Designing a nanobody against a YlxR family protein

A proline sits in a loop of the target, a YlxR family protein from the Terrabacteria group, near a helix bearing leucine, valine and isoleucine. The starting nanobody lies across this patch. Every structure and every conclusion about binding here comes from computational prediction, not measurement.

Target sequence: MSAGRKTHGRTCIACRQVADKPELVRVVRAVDGFIHIDPSGKVNGRGAYVHPRQQCFDAAIRRRRFDHALKVRLQEDDTDKLLKDFERLKNVIEFDAHKEGDSS

Starting nanobody: EVQLVESGGGLVQPGGSLRLSCAASGYTLSIVLTGWYRQAPGKGREFVAAIILPRRTKYADSVKGRFTISRDNSKNTVYLQMNSLRAEDTAVYYCAAKLLSPDEKLYWGQGTQVTVSS

Modelled complex:
């Protein structure tokens, strides 16, 4: 069950399930103190991983899982920004690439 | 701002293979989508493939099973492996990227020519 854990996956802070790192999105507390979604995974700072779906983001905010994982008390502005960033990510996930450049 | 540079195009015989590269520079940390579009002479630009974070891939029906999109995050580079090429794949191939930002604009590269001909 826990075999290979040290080399293979990250835990979603909301649902606590282990997933391959590419299945999760990173949220970072950057060195400048701002808390945001980190699509690259390369922003310096303390990170937490969560499934890019509404249920997990909502639960992580509601249960203060970001506060624990990032070792900071999130303010209302921080959670508002995260929810806005997540909405933008959902729009990209739902991006209809066929409409861009499709001219029959 | 993001700059995209495509490479790897060329002349290949039907049934052959090519690997296209799209190297990104500039504000690359916010890229959430990188994809490939193509445009044949006299036709519109059509979608080929995209990789969307965290690791979703999408393909046009005409290339499924023959083309594979992949990403090397350490090099800020996305690849399109094109196998079993056909004359109908002849086109200029463009890389496109979208950032996680209020600006929902696609950024485009300059294109690389792929020609499949005997």

Numbering runs sequentially along each chain, without an antibody scheme. Mutations are always in the binder, and each variant is compared with the parent sequence, the best design so far.

Is the variant with L to D at position 33 going to bind worse? This CDR1 leucine rests against target V92 and F95. Prediction: yes, far worse. No reliable pose emerges, probably because burying a charged carboxylate against nonpolar side chains is costly.

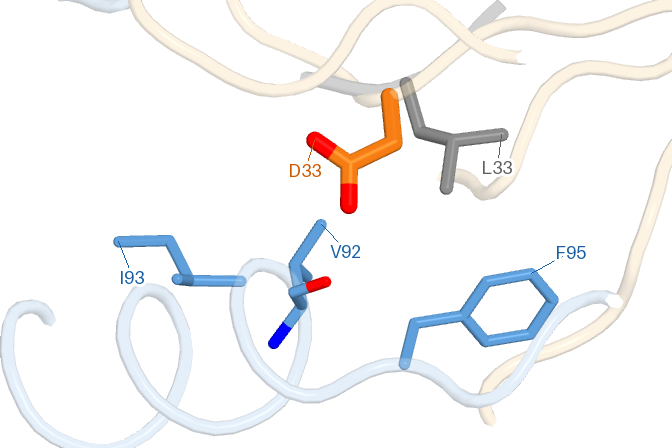
L to D at position 33, overlaid on the earlier pose near target V92, I93 and F95, with the old side chain gray, the new one orange and target residues blue. The close-ups each come from a single predicted structure, whose polar contacts are dashed; the description keeps to bonds found in a majority of the models.

Does K to R at position 58, with L to A at position 100, leave less affinity? K58 in CDR2 hydrogen-bonds to the backbone of target F95, while L100 in CDR3 lies against target I37, P39, R88 and L89. Prediction: yes, much less. The binder finds no dependable placement. Shortening the leucine may leave a cavity, but this pair cannot separate the two effects.

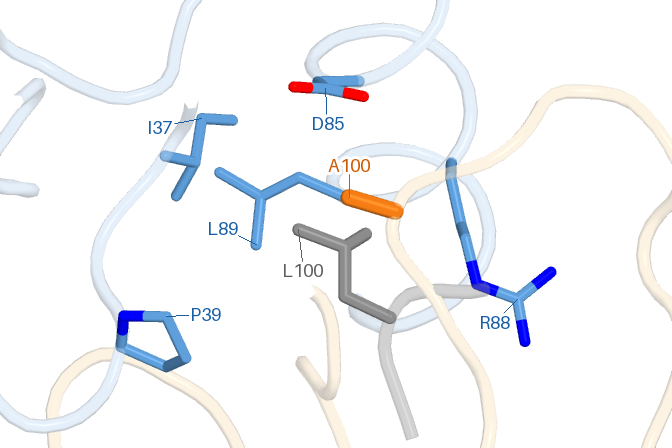
L to A at position 100, with target I37, P39, D85, R88 and L89.

Is R to E at position 55, with L to I at position 106, worth making? R55 in CDR2 contacts target P22, and L106 in CDR3 contacts target F95 and E100. Prediction: not for binding; no change is expected. E55 still meets P22, while I106 only grazes E100. Charge at position 55 seems to matter little, and the parent stays.

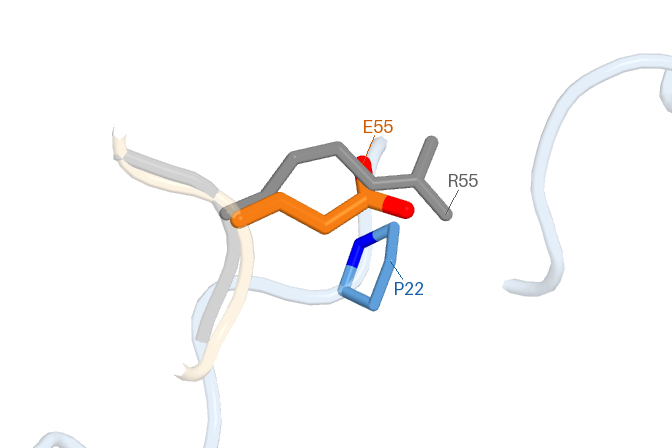
R to E at position 55, beside target P22.

Will I to V at position 31 weaken binding? This CDR1 residue only brushes target P39. Prediction: no, the two bind about equally. Valine brushes P39 too, so the lost carbon probably contributes little. The parent is kept.

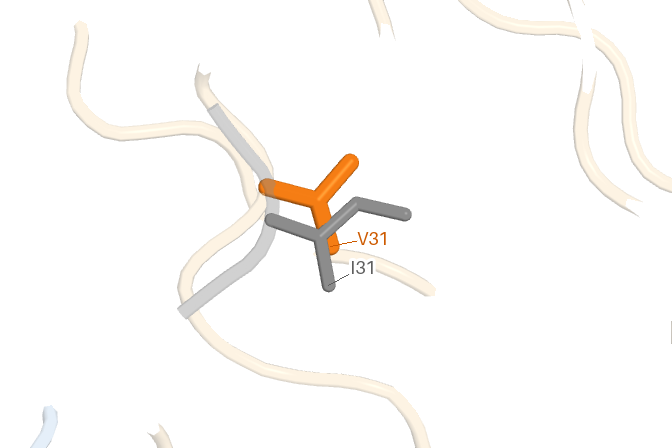
I to V at position 31, with no target residue close enough to draw.

Does the variant with P to I at position 54 retain less affinity? The CDR2 proline nestles against target P22, E23, L24 and P52. Prediction: no, it holds more, and becomes the parent sequence. I54 only skims target P39 and S40, but the interface shifts. Binder R56 gains a hydrogen bond to the backbone of target E23, and binder F47 reaches target F95, while binder L29 and Y37 lose hydrogen bonds. Removing proline's backbone constraint may let the loop settle differently.

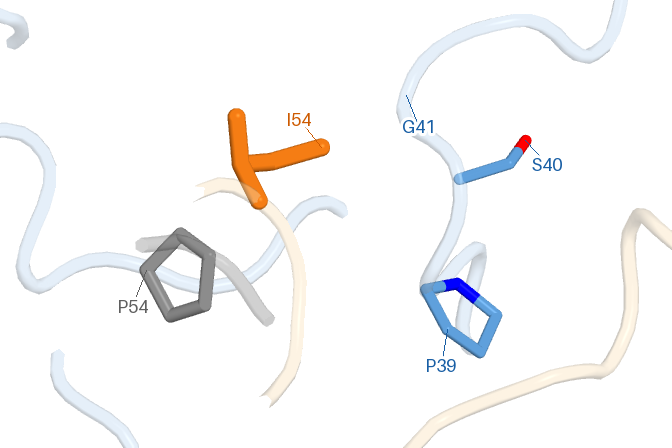
P to I at position 54, with the old binder overlaid on the new pose near target P39, S40 and G41.

Is L to A at position 100 worthwhile by itself? The leucine now contacts target I37, P39, D85, R88 and L89. Prediction: probably not; binding falls steeply, and no convincing pose remains. This mutation alone is enough for the loss, suggesting that leucine anchors CDR3 by filling a space alanine cannot.

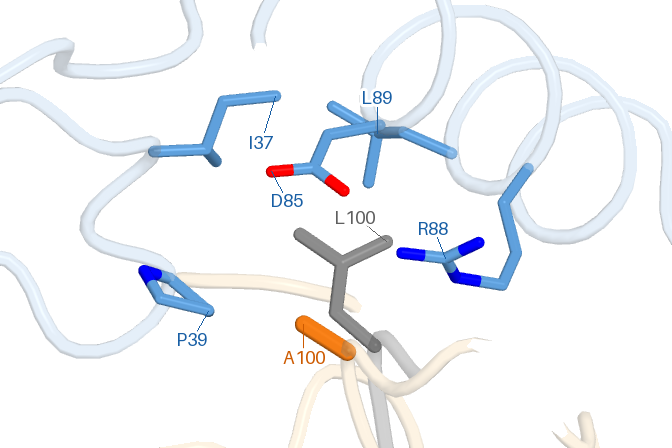
L to A at position 100, among target I37, P39, D85, R88 and L89.

Will P to V at position 102, with L to T at position 106, make binding worse? In CDR3, P102 leans on target R88, and L106 now has no lasting contact. Prediction: yes, worse. V102 still meets R88, T106 grazes target E100, and binder V32 reaches target L89. These contacts do not explain the decline, and neither mutation can be singled out.

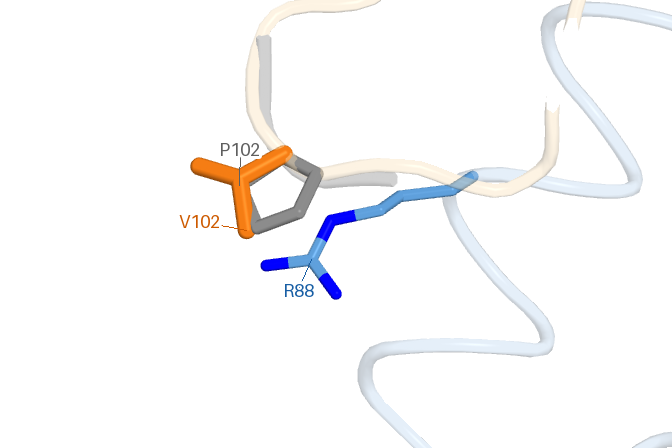
P to V at position 102, beside target R88.

Does K to F at position 98 leave less affinity than the parent has? This CDR3 lysine makes only glancing contact with target V92. Prediction: yes, it leaves less. Yet the ring presses against V92, and binder E104 gains contact with target R88. The cause is unclear, but added contact does not guarantee a better design.

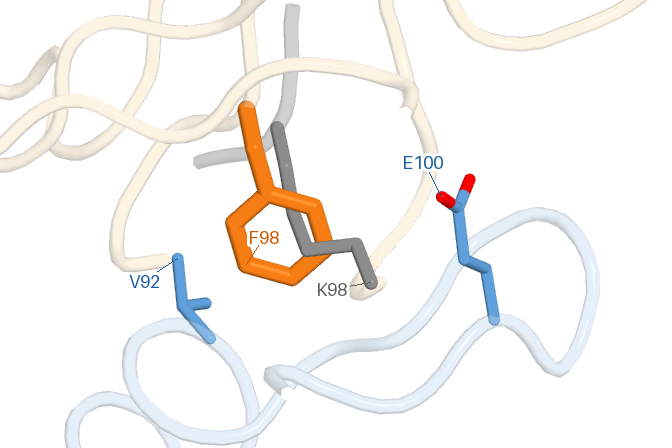
K to F at position 98, near target V92 and E100.

Would L to G at position 53 pay off? This CDR2 leucine sits against target P39 and L89. Prediction: probably not; binding drops. Glycine hardly reaches P39, and binder L29 leaves target S40, though binder I54 and N73 pick up contacts. Removing the side chain likely uncovers nonpolar surface and loosens the loop.

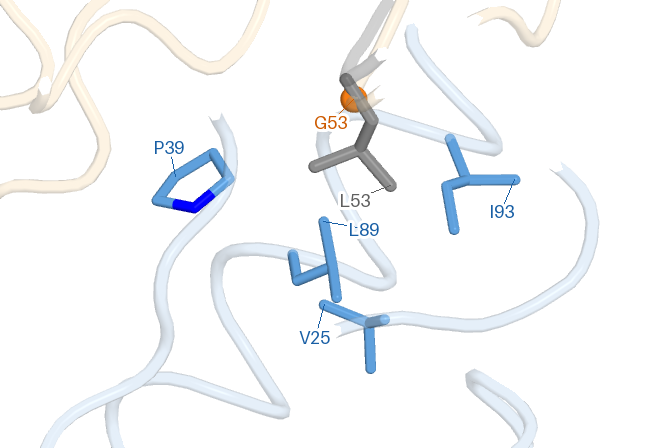
L to G at position 53, with target V25, P39, L89 and I93.

Is the variant with V to I at position 32 going to bind worse? The CDR1 valine touches target P39 and V92. Prediction: no, better, and it becomes the parent sequence. Isoleucine keeps both contacts and adds target L89, although binder L100 loses touch with target R88. The extra carbon plausibly fills a gap between the target's loop and helix.

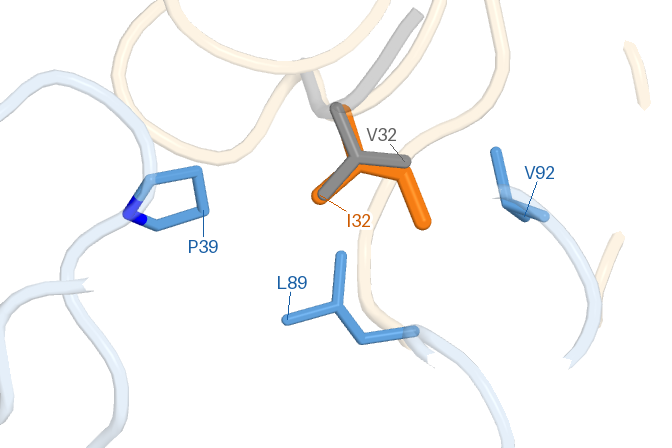
V to I at position 32, with target P39, L89 and V92.

Does S to N at position 30, with R to S at position 55, lower affinity? S30 in CDR1 grazes target P39, and R55 lies against target P22. Prediction: no, it raises it, and both mutations are carried forward. The new residues make the same contacts as the old, leaving the gain unexplained and the credit unassigned.

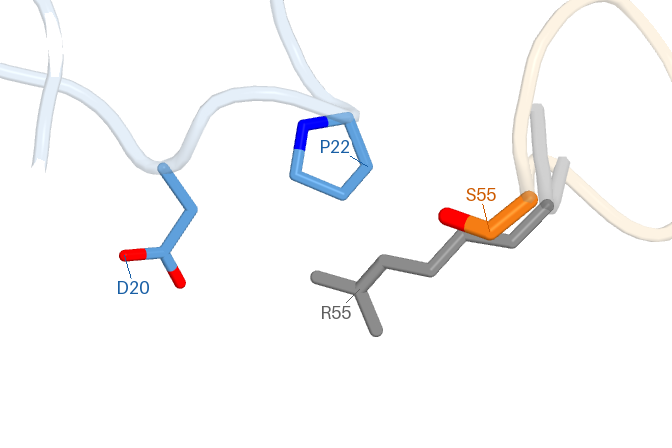
R to S at position 55, near target D20 and P22.

Is K to F at position 58 worth trying? The lysine now hydrogen-bonds to the backbone of target I93 and F95, and also lies along F95. Prediction: probably not; binding declines. The ring contacts target F95 and A97 but cannot donate hydrogen bonds to backbone carbonyls, which likely accounts for the loss.

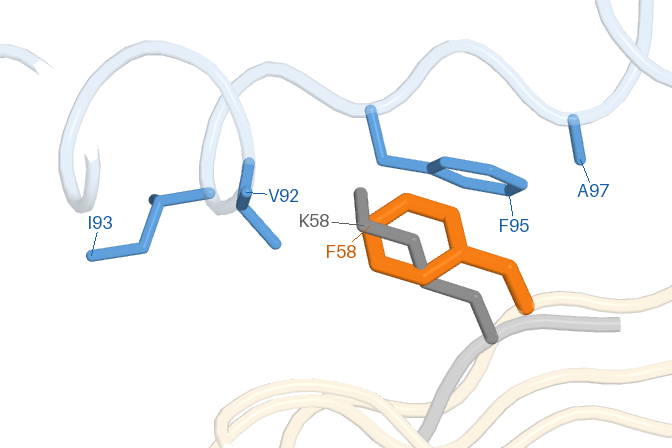
K to F at position 58, with target V92, I93, F95 and A97.

Will K to R at position 105 hurt binding? This CDR3 lysine has no persistent contact with the target. Prediction: no, binding is about the same. Arginine makes none either, and binder I54 slips off target S40. Keeping the charge at a position outside the interface seems harmless, and the parent stays.

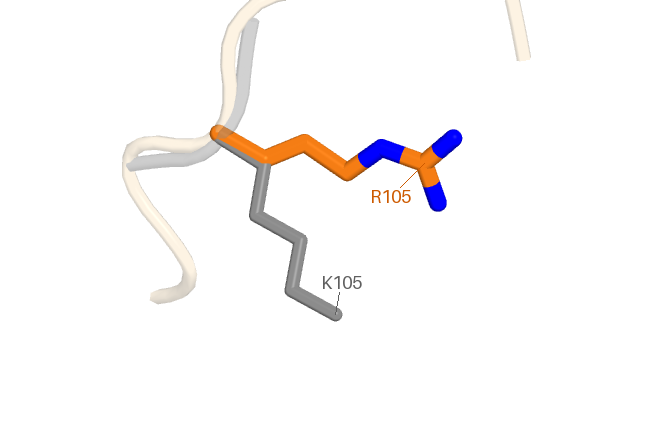
K to R at position 105, with no target residue close enough to draw.

Does the variant with Y to M at position 59 retain less affinity? This CDR2 tyrosine does not consistently reach the target. Prediction: no, it retains about the same. Methionine just skims target A97, apparently too lightly to matter, so the parent is unchanged.

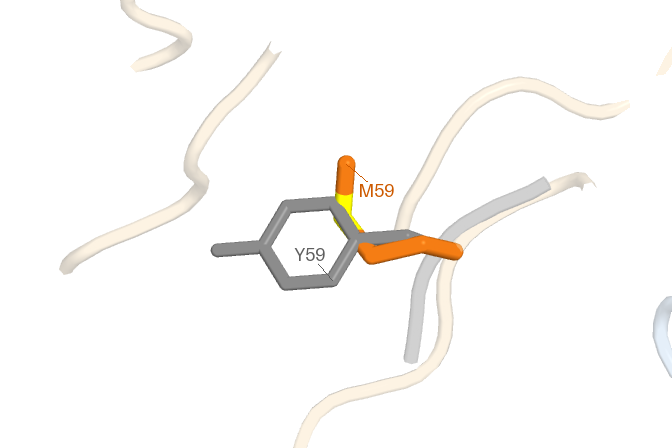
Y to M at position 59, with no target residue near enough to show.

Is I to T at position 32 a useful change? The isoleucine touches target P39, L89 and V92. Prediction: probably not; binding falls sharply. Threonine loses L89, and binder L53 and I54 also shed contacts, despite a new salt bridge from binder K98 to target E100. Since the similarly sized valine served in earlier parents, the likely problem is a hydroxyl in a nonpolar patch.

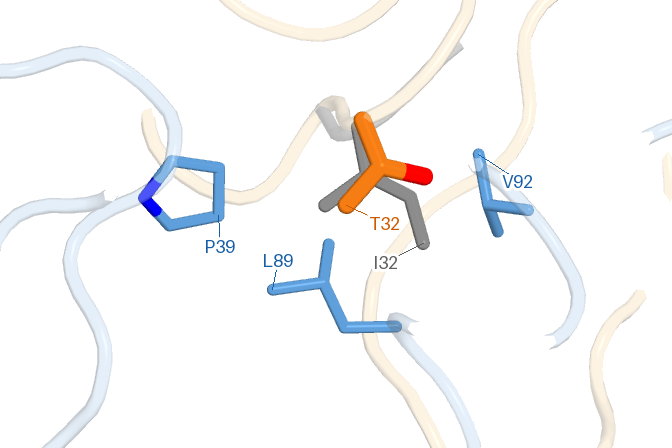
I to T at position 32, with target P39, L89 and V92.

Will L to W at position 33, with R to L at position 56, weaken binding? L33 rests on target V92, and R56 in CDR2 hydrogen-bonds to the backbone of target E23. Prediction: yes, it weakens. W33 adds target F95, and the binder's framework gains contacts with target A97 and H98. However, L56 lacks the bond to E23, and binder K58 lets go of target F95. The lost hydrogen bonds may outweigh the gains, though neither mutation is tested alone.

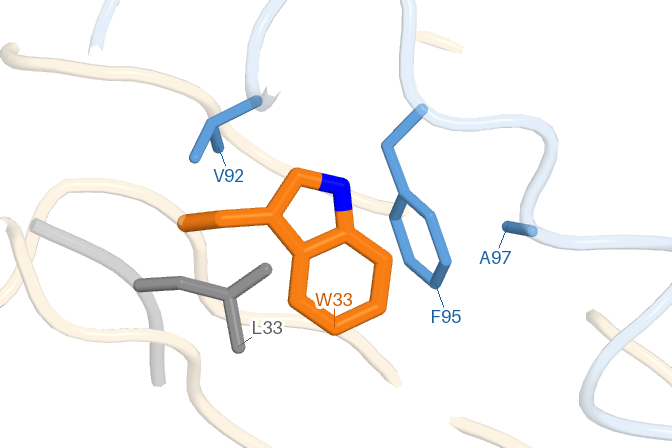
L to W at position 33, with target V92, F95 and A97.

Does N to T at position 30 leave less affinity? The asparagine makes only light contact with target P39. Prediction: yes, less. Threonine touches P39 just as lightly, so the contacts offer no explanation. Its branched side chain may suit the loop's shape less well.

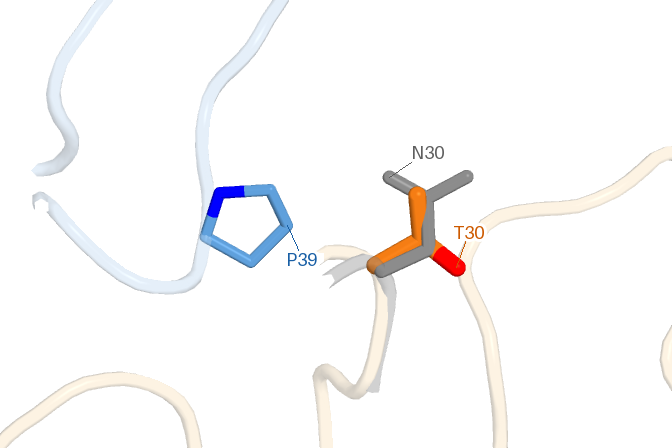
N to T at position 30, near target P39.

Is L to I at position 33, with K to M at position 58, worth making? L33 contacts target V92, and K58 bonds to the backbone of target I93 and F95. Prediction: probably not; a large loss is expected. I33 touches V92 and F95, but M58 has no stable contact, and binder R56 loses its bond to target E23. As with phenylalanine, losing the lysine's amino group is a plausible cause, although position 33 may contribute.

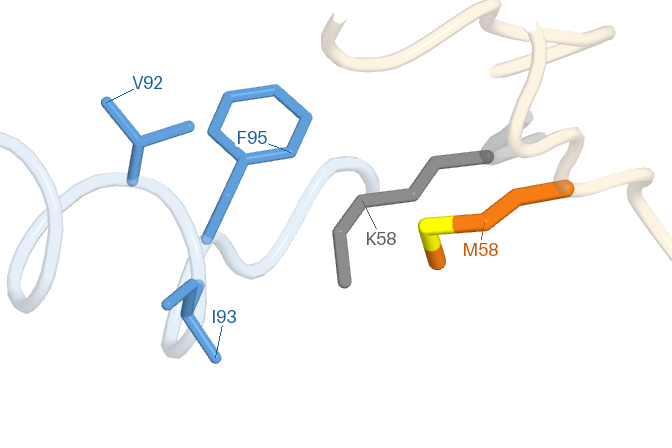
K to M at position 58, with target V92, I93 and F95.

Is the variant with I to W at position 31 going to bind worse? The isoleucine only brushes target P39. Prediction: yes, far worse. Tryptophan makes no closer contact, while binder L29 reaches target V43 and binder N73 loses its backbone hydrogen bond to target K42. Since valine is tolerated here, the bulky ring may be distorting CDR1.

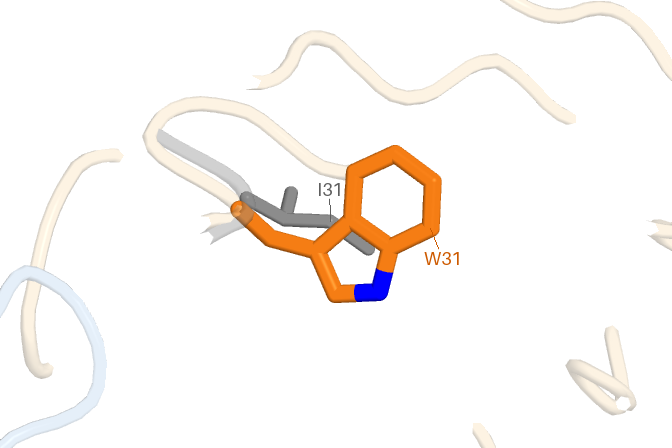
I to W at position 31, with no target residue close enough to draw.

The best design overall carries S to N at position 30, V to I at position 32, P to I at position 54 and R to S at position 55. It is predicted to bind far better than the start, with moderate confidence in the modelled interface.

Final nanobody: EVQLVESGGGLVQPGGSLRLSCAASGYTLNIILTGWYRQAPGKGREFVAAIILISRTKYADSVKGRFTISRDNSKNTVYLQMNSLRAEDTAVYYCAAKLLSPDEKLYWGQGTQVTVSS

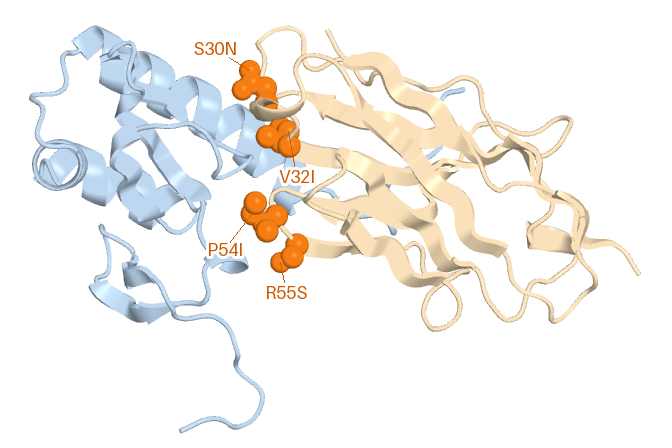
The final complex, with the target pale blue, the binder pale orange and the side chains that differ from the start as orange spheres.

For this target, the predictions favor aliphatic side chains over the patch formed by its I37, P39, L89 and V92. In the binder, that means isoleucine at position 32 and leucine at positions 33, 53 and 100. Around that core, they favor hydrogen-bond donors facing the target's backbone: binder K58 for target I93 and F95 and, less certainly, binder R56 for target E23. They also prefer isoleucine to proline at position 54, and asparagine at 30 together with serine at 55.

The predictions argue against polar or charged residues at binder positions 32 and 33, tiny ones at 53 and 100, and nonpolar replacements for K58. They also disfavor tryptophan at 31, phenylalanine at 98 and threonine at 30, while the substitutions tried at 59 and 105 make little difference.